The starting design was a nanobody (VHH) modelled against 4,5-DOPA dioxygenase extradiol from Bacteroidota, where it sat on a surface made largely of loops. All structures and binding effects described here came from computation rather than measurement.

Target sequence: MLIIGSGNLVHNLRMVAWNQLDTPGYAYDWAEEARTKMNDWILTGNHQPLVDYQKQGRAMQLAIPTPDHFLPLLYVLGLQNKQDQVELFNDQPLAGSLTMTSVMIRPS

Starting nanobody: QVQLQESGGGLVQAGGSLRLSCTASGRTLGIFLMGWFRQAPGKDREFVAAIDLSDGETDNAGSVKGRFTISRDNAKNTVYLQMNSLKPEDTAVYYCAALQAGLTPNEGPKVYWGQGTQVTVSS

Here is the predicted structure of the unmutated complex.
Amino acid sequence: MLIIGSGNLVHNLRMVAWNQLDTPGYAYDWAEEARTKMNDWILTGNHQPLVDYQKQGRAMQLAIPTPDHFLPLLYVLGLQNKQDQVELFNDQPLAGSLTMTSVMIRPS
Amino acid sequence: QVQLQESGGGLVQAGGSLRLSCTASGRTLGIFLMGWFRQAPGKDREFVAAIDLSDGETDNAGSVKGRFTISRDNAKNTVYLQMNSLKPEDTAVYYCAALQAGLTPNEGPKVYWGQGTQVTVSS
């Protein structure tokens, strides 16, 4: 079993809605858009848009203002075989502009 | 669960300084962000400062920018709030908060709050 912790996929500390910390699942519309796009690309193995995240529109640019927290995911996805099973967990937005989505890749 | 313990509050004259500490204990794996909030009597709780525990990136409320500095000691599971140039309007109960990622597929992120420490700034 291979488990990959790749938190902070949506990570914009400057736009965090600090008054919504106690509101479960609170997300800006652009953060939810980015989260769902990235989840779909990860789950379907469609990695090119993740590599080209800057070209995927405003939601993705706001979600990943710098690549530091995002790039480790790309390295791990590059190790994935076509037969591997992919599962996401910890995939709930927090405070408007944060996700800690984790990716698990295991042999089928 | 996670327990947060604040310390360092007290009475101080305007222009003075205090350093608050917040130590996390218990199931601390997955805590990725810690911060400080404050609540004055009759007011809503407001954000003061936060720090990302992985890279040290910080965010400060405009009202305390330049006067308050958040920092971390990851080995001790502790964050600090250095409060300089204190003003009477900084008087409040200061709360530590921690954001924890879930560690399994059915866990969502969690927010933990400390019990608070009183800071009183006299004129």
């Amino acid at each position: 079993m291979l488990i990959i912790g790749s938190g902070n996929l949506v990570h914009n500390l400057r736009m965090v809605a600090w008054n919504q910390l106690d509101t479960p699942g609170y997300a800006y519309d652009w953060a939810e858009e980015a989260r769902t796009k990235m989840n779909d690309w990860i789950l379907t193995g469609n990695h090119q848009p993740l590599v080209d995240y800057q070209k995927q529109g405003r939601a993705m640019q706001l979600a990943i203002p710098t690549p530091d927290h995002f790039l480790p995911l790309l390295y791990v996805l590059g190790l994935q075989n076509k037969q591997d099973q992919v599962e996401l967990f910890n995939d709930q937005p927090l405070a408007g502009s944060l996700t800690m989505t984790s990716v698990m890749i295991r042999p089928s | 669960q996670v327990q947060l313990q604040e310390s360092g509050g007290g009475l101080v004259q305007a222009g003075g300084s205090l350093r608050l500490s917040c130590t996390a204990s218990g199931r601390t794996l997955g805590i990725f962000l810690m911060g400080w909030f404050r609540q004055a009597p009759g007011k809503d709780r407001e954000f003061v400062a936060a720090i990302d525990l992985s890279d040290g990136e910080t965010d400060n409320a405009g009202s305390v920018k330049g006067r308050f500095t958040i920092s971390r000691d990851n080995a001790k599971n502790t964050v600090y709030l250095q409060m300089n140039s204190l003003k009477p309007e900084d008087t409040a109960v200061y709360y530590c908060a921690a954001l924890q990622a879930g560690l399994t597929p059915n866990e969502g992120p969690k927010v933990y709050w400390g019990q608070g420490t009183q800071v009183t700034v006299s004129s």

Residues are numbered sequentially along each chain, not by an antibody scheme. The nanobody's L33, F37, F47 and A50 gathered around target W18, its F37, L99 and W113 met target L21, and its R45 and W113 made a salt bridge and a hydrogen bond, respectively, to target D22. CDR2 lay against target L13 and H69, F32 of CDR1 rested on target M100, and CDR3 spanned target F89, N90, Q92, L94 and M100. Each mutant was compared with its parent, the best design up to that point.

The swap of D to R at position 55, in CDR2, was predicted to be neutral. The aspartate had hydrogen-bonded to target H69. Arginine stayed against that ring but exchanged the bond for a salt bridge with target D68, apparently an even trade, and the parent was kept.

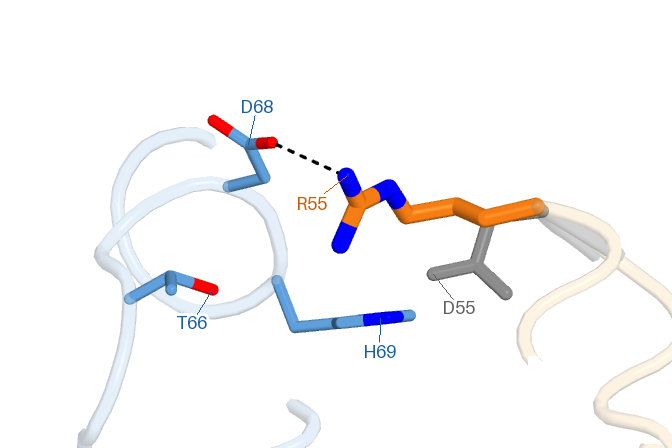
D to R at position 55 near target D68 and H69, with the old side chain in gray, the new one in orange and target residues in blue. The close-ups each come from a single predicted structure, whose polar contacts are dashed; some don't hold up in repeat predictions, and the text doesn't count them.

Combining D to M at position 55 with G to A at position 102, in CDR3, left predicted binding about the same. Methionine lay against target D68 and H69 without hydrogen bonding, and alanine preserved the backbone bond to target N90. Binder D59 lost its bond to target W18. Neither lost bond seemed essential, and neither swap was retained.

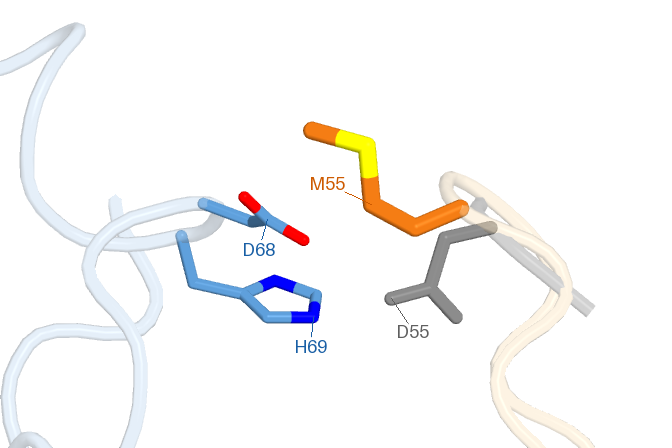
D to M at position 55, beside target D68 and H69.

Changing P to M at position 109, in CDR3, was predicted to be neutral and was not adopted. Proline had touched target Q92, whereas methionine reached target N90, L94 and M100. Binder P105 gained contact with target M104, but binder W113 lost its bond to target D22, which may have offset the added packing.

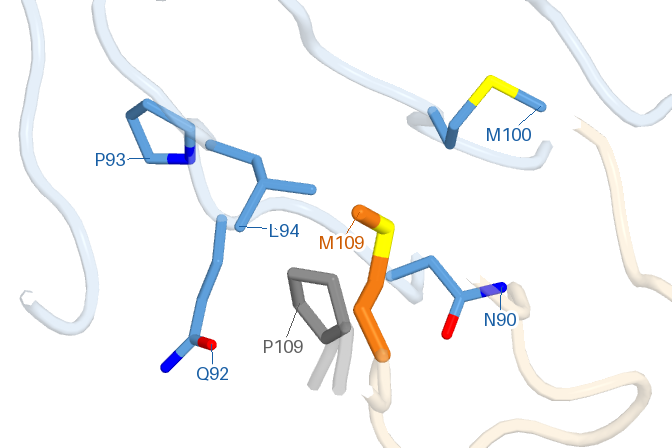
P to M at position 109, among target N90, Q92, L94 and M100.

A mutant with D to E at position 52, D to T at position 59 and K to G at position 110 was predicted to improve binding. In CDR2, D52 had only grazed target N8, H11 and H69. Glutamate, longer by one methylene, hydrogen-bonded to both histidines and lay against target L13. Threonine gave up the packing on target L13 and the bond to target W18 that D59 had made, while position 110 in CDR3 had no stable contact in either form. The extra reach of E52 was a plausible cause, though no swap was tested alone. This mutant became the parent.

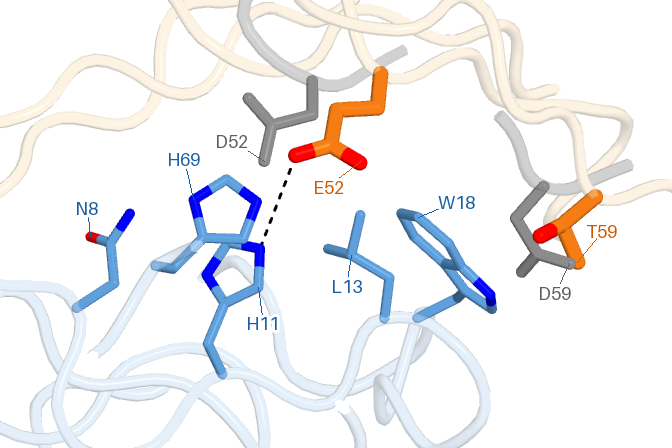
D to E at position 52 and D to T at position 59, with target H11, L13, W18 and H69.

With P to L at position 105 and V to Y at position 111, both in CDR3, predicted binding was far weaker. Proline had rested on target F89 and M104, and valine had just brushed target L21, D22 and L94. The mutant could not be placed reliably, so its contacts offered no explanation. Loss of proline's rigidity and crowding by tyrosine were both possibilities.

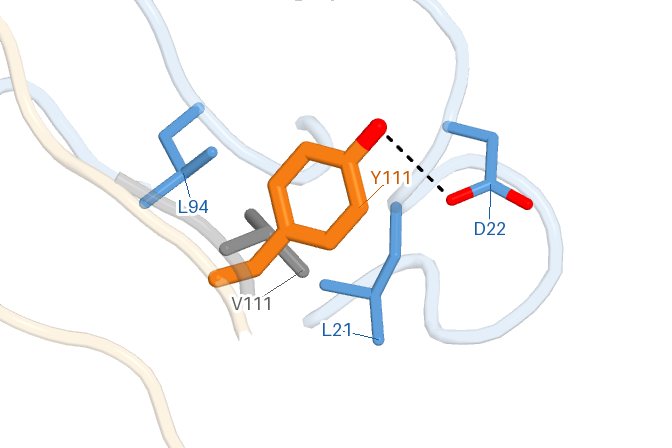
V to Y at position 111, near target L21, D22 and L94.

Swapping E to L at position 52 and V to I at position 111 was predicted to be deleterious. Leucine touched target H11 but could not reproduce glutamate's hydrogen bonds to target H11 and H69. Binder I111 met target L21 and binder T59 met target L13, yet this nonpolar contact apparently did not compensate.

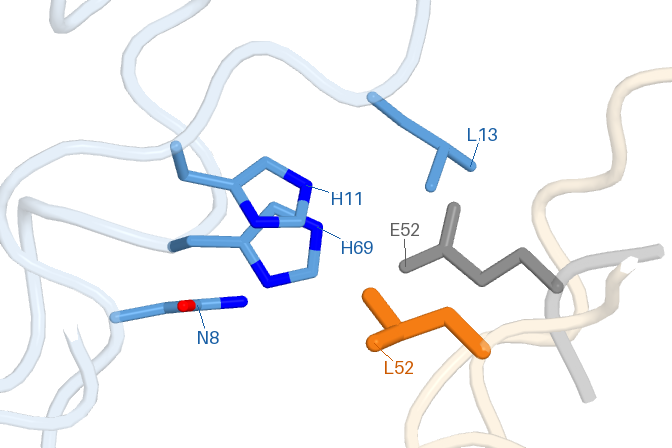
E to L at position 52, with target H11, L13 and H69.

The pair F to Y at position 32 and A to F at position 50 weakened the modelled interaction. Tyrosine kept target M100 but lost the parent's contact with target L98. In CDR2, phenylalanine met target W18 as alanine had, while binder L33 lost touch with that ring. Either a hydroxyl in a nonpolar patch or extra bulk beside the tryptophan could have been responsible.

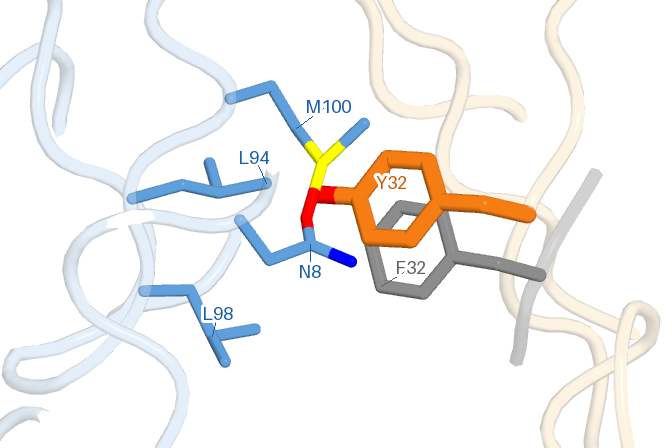
F to Y at position 32, near target N8, L94, L98 and M100.

The swap of P to Y at position 109 made no appreciable difference to predicted binding. In this parent, proline only skimmed target Q92, L94 and M100. Tyrosine lay against target Q92 and L94 and hydrogen-bonded to the backbone of target P93, and the backbone of binder G108 bonded to target N90. The contacts did not explain the lack of benefit, and the parent stayed.

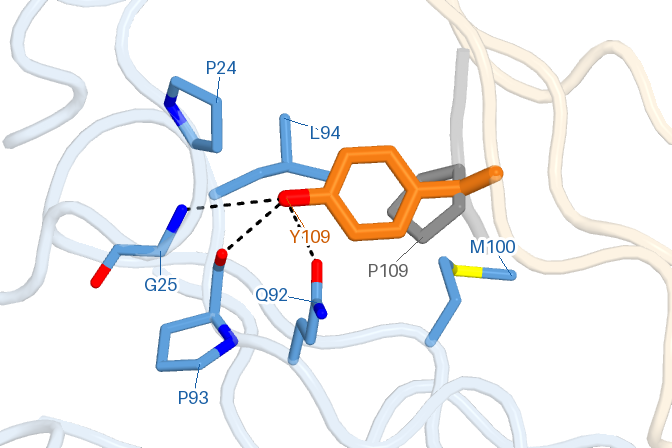
P to Y at position 109, beside target Q92, P93 and L94.

Together, L to F at position 33, S to N at position 54 and A to N at position 101 were predicted to be neutral. In CDR1, phenylalanine covered target L13 and W18 as leucine had. Position 54 in CDR2 lost a marginal contact with target H69, and position 101 in CDR3 traded packing on target M100 for a hydrogen bond to target N8. None was carried forward.

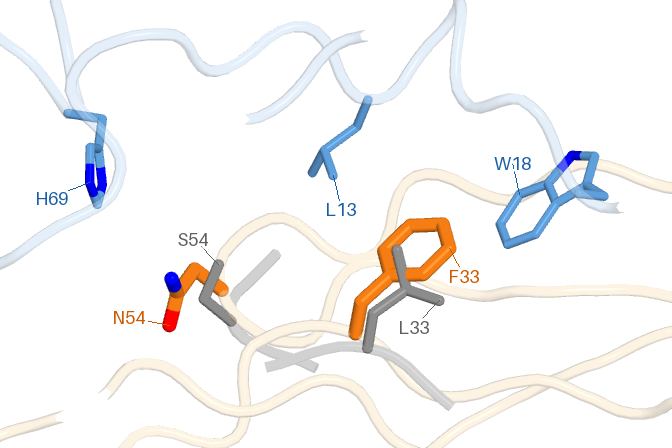
L to F at position 33 and S to N at position 54, with target L13, W18 and H69.

A mutant bearing F to W at position 32, T to W at position 59 and V to E at position 111 was predicted to impair binding. W32 added target H11 and L13 to that position's contacts, and W59 also reached target L13. However, E111 put a negative charge next to target D22, which lost its bond to binder W113. Repulsion may have outweighed the aromatic packing.

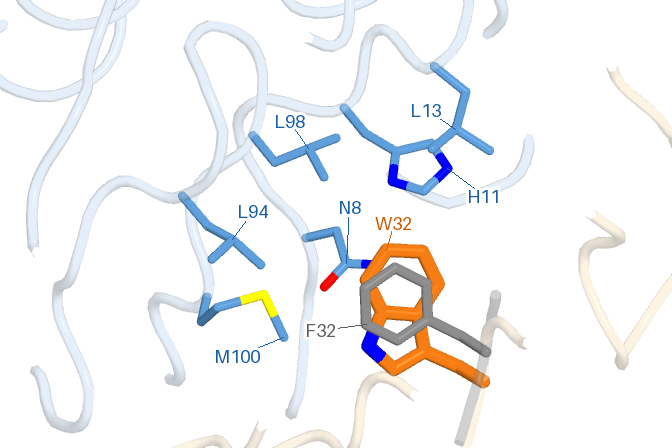
F to W at position 32, among target H11, L13, L98 and M100.

With F to Y at position 32, E to L at position 52 and G to Y at position 102, the modelled interaction got weaker. Y32 again lost target L98, and L52 touched target H11 and L13 without bonding to the histidines. Y102 kept the backbone bond to target N90. The recurring losses cast suspicion on the first two swaps without separating them.

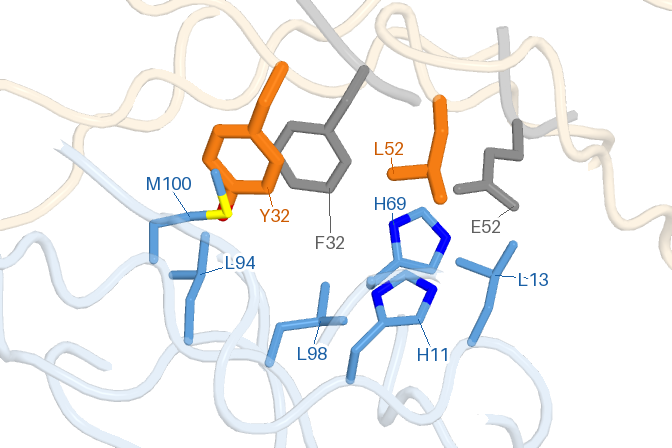
E to L at position 52 and F to Y at position 32, with target H11, L13, H69, L98 and M100.

Changing L to F at position 103, in CDR3, was predicted to be neutral and was not kept. Leucine had scarcely reached target N90, and phenylalanine made only glancing contact with target I4, S6, F89 and N90. Binder F32 and V111 gained packing on target H11 and L94, respectively, while binder G102 lost its bond to target N90.

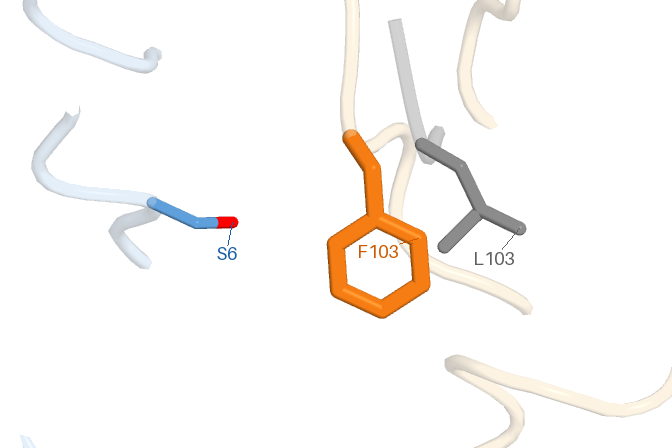
L to F at position 103, near target S6.

The swap of P to A at position 109 was predicted to be beneficial. Alanine settled against target M100, which proline had only skimmed. Binder F32, E52 and V111 also gained packing on target N8, H69 and L94, respectively. Since methionine and tyrosine had brought no gain here, a small residue free of proline's ring constraint may have let the loop seat better. This mutant became the parent.

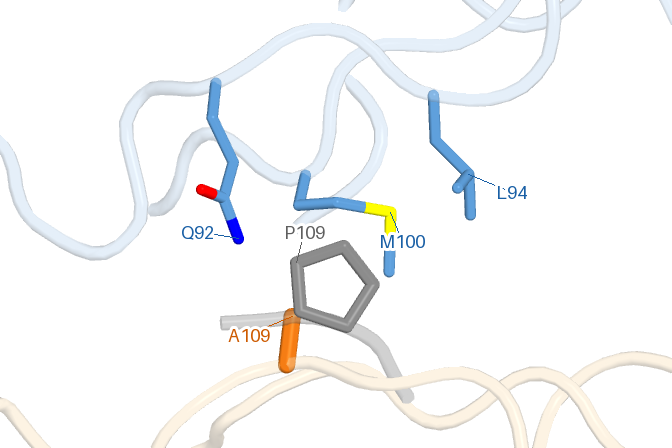
P to A at position 109, with target Q92, L94 and M100.

The CDR3 swaps L to Y at position 99, G to R at position 102 and P to Q at position 105 were predicted to be strongly deleterious. In the parent, L99 had met target L21 and L94, G102 had bonded to target N90, and P105 had covered target F89 and M104. No dependable binding arrangement emerged for the mutant, so the cause could not be assigned.

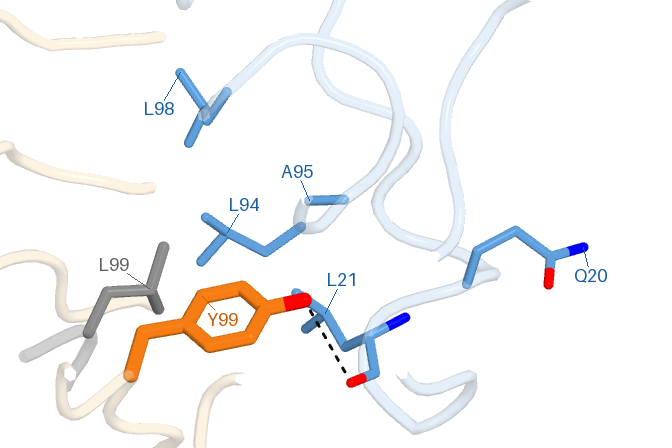
L to Y at position 99, near target L21, L94 and L98.

With L to D at position 29, in CDR1, and L to W at position 53, in CDR2, predicted binding was stronger. Neither position made a lasting target contact before or after. Binder F32 gained target L13, while binder E52 lost its bonds to target H11 and H69, so those bonds appeared dispensable here. The contacts did not account well for the gain, which may have reflected loop shape. Both swaps passed into the new parent.

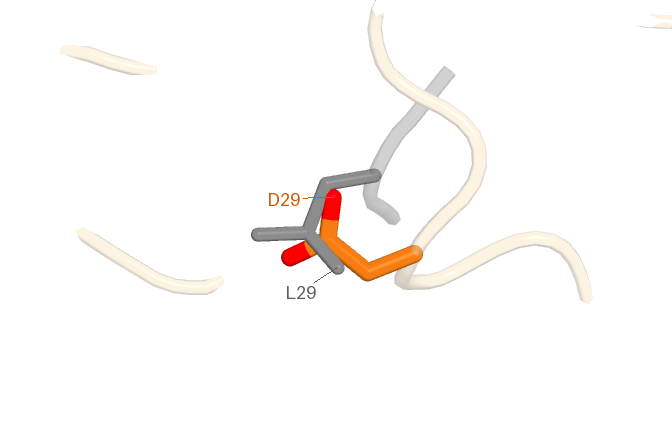
L to D at position 29, with no target residue close enough to be drawn.

On its own, L to Y at position 99 made the modelled interaction far weaker. Tyrosine kept target L94 and added target M100, and binder E52 regained its histidine bonds. But the parent's backbone bonds from binder G102 to target S102 and from binder E107 to target N90 disappeared, as did the contact of binder F32 with target L13. The larger ring may have pushed CDR3 out of position.

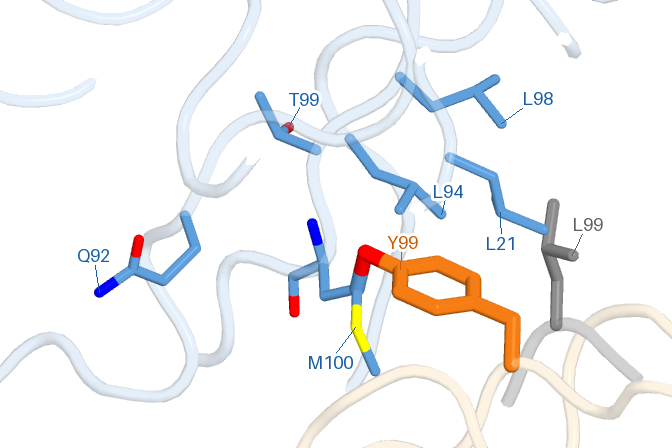
L to Y at position 99, among target L21, L94, L98 and M100.

Swapping L to W at position 33 was predicted to impair binding severely. Tryptophan retained target L13 and W18 and extended to target L21, but neighbouring binder F32 lost target H11, L13 and L98 while gaining target G7. As phenylalanine had been tolerated at position 33 in an earlier combination, the still larger indole probably displaced its neighbour.

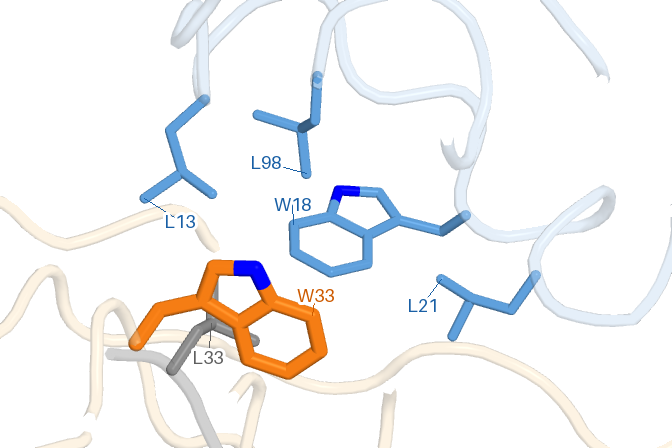
L to W at position 33, with target L13, W18, L21 and L98.

The pair Q to F at position 100 and G to L at position 102, both in CDR3, was predicted to be deleterious. Binder position 100 remained at the fringe of target M100. The backbone bond from binder position 102 moved from target S102 to target N90, which lost its bond to binder E107, and binder F32 lost target N8 and L13. This suggested a shifted loop, which the restored histidine bonds of binder E52 did not offset.

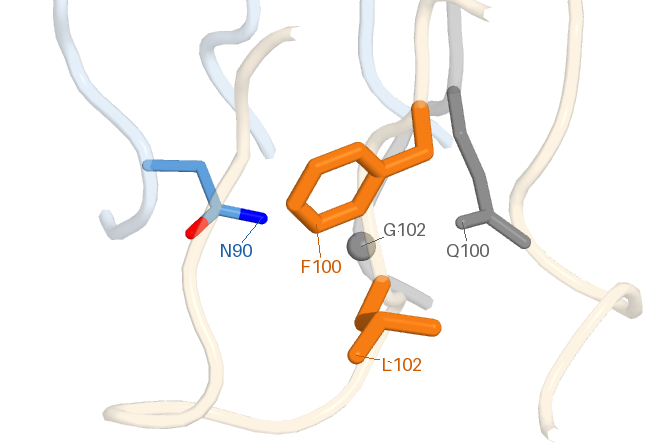
G to L at position 102 and Q to F at position 100, with target N90.

Combining S to D at position 54 with L to F at position 103 left predicted binding essentially unchanged, and the parent was retained. Aspartate came just within reach of target H69, where serine had made no stable contact. Phenylalanine, like leucine, only brushed the area around target I4 and F89. Both positions appeared peripheral.

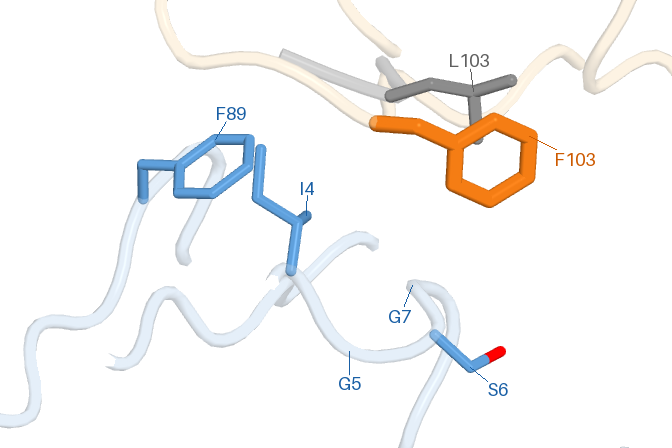
L to F at position 103, near target I4, G5, G7 and F89.

The best design overall carried L to D at position 29, D to E at 52, L to W at 53, D to T at 59, P to A at 109 and K to G at 110. Its predicted binding was far stronger than that of the starting design, and its interface was modelled with confidence.

Final nanobody: QVQLQESGGGLVQAGGSLRLSCTASGRTDGIFLMGWFRQAPGKDREFVAAIEWSDGETTNAGSVKGRFTISRDNAKNTVYLQMNSLKPEDTAVYYCAALQAGLTPNEGAGVYWGQGTQVTVSS

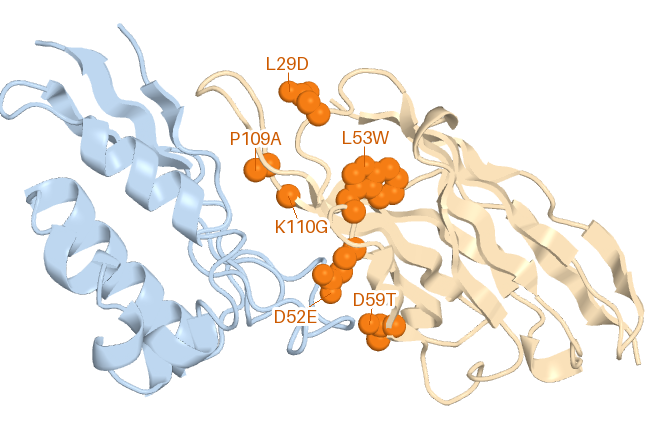
The whole final complex, with the target in pale blue, the binder in pale orange and side chains that differ from the start as orange spheres.

Overall, the predictions favored a closely fitted, mostly nonpolar binding face. Binder F32 spanned target N8, H11, L13, L98 and M100, while binder L33, F37, F47 and a small A50 surrounded target W18. Binder F37, V111 and W113 covered target L21, and the positive R45 and hydrogen-bonding W113 complemented target D22. In CDR3, the favored arrangement had leucine at 99 against target L94, proline at 105 against target F89 and M104, and alanine at 109 against target N90 and M100, with backbone bonds from binder G102 and E107 to target S102 and N90. Glutamate at binder position 52 and the non-contacting D29 and W53 were favored only as parts of combined swaps.

The predictions argued most clearly against tryptophan at binder position 33 and tyrosine at 99. With less certainty, because the swaps came in groups, they also disfavored tyrosine at 32, leucine at 52, replacing P105, and an acidic residue beside target D22. Larger side chains often added contacts without improving predicted binding, which seemed to depend more on keeping binder F32 and CDR3 well seated.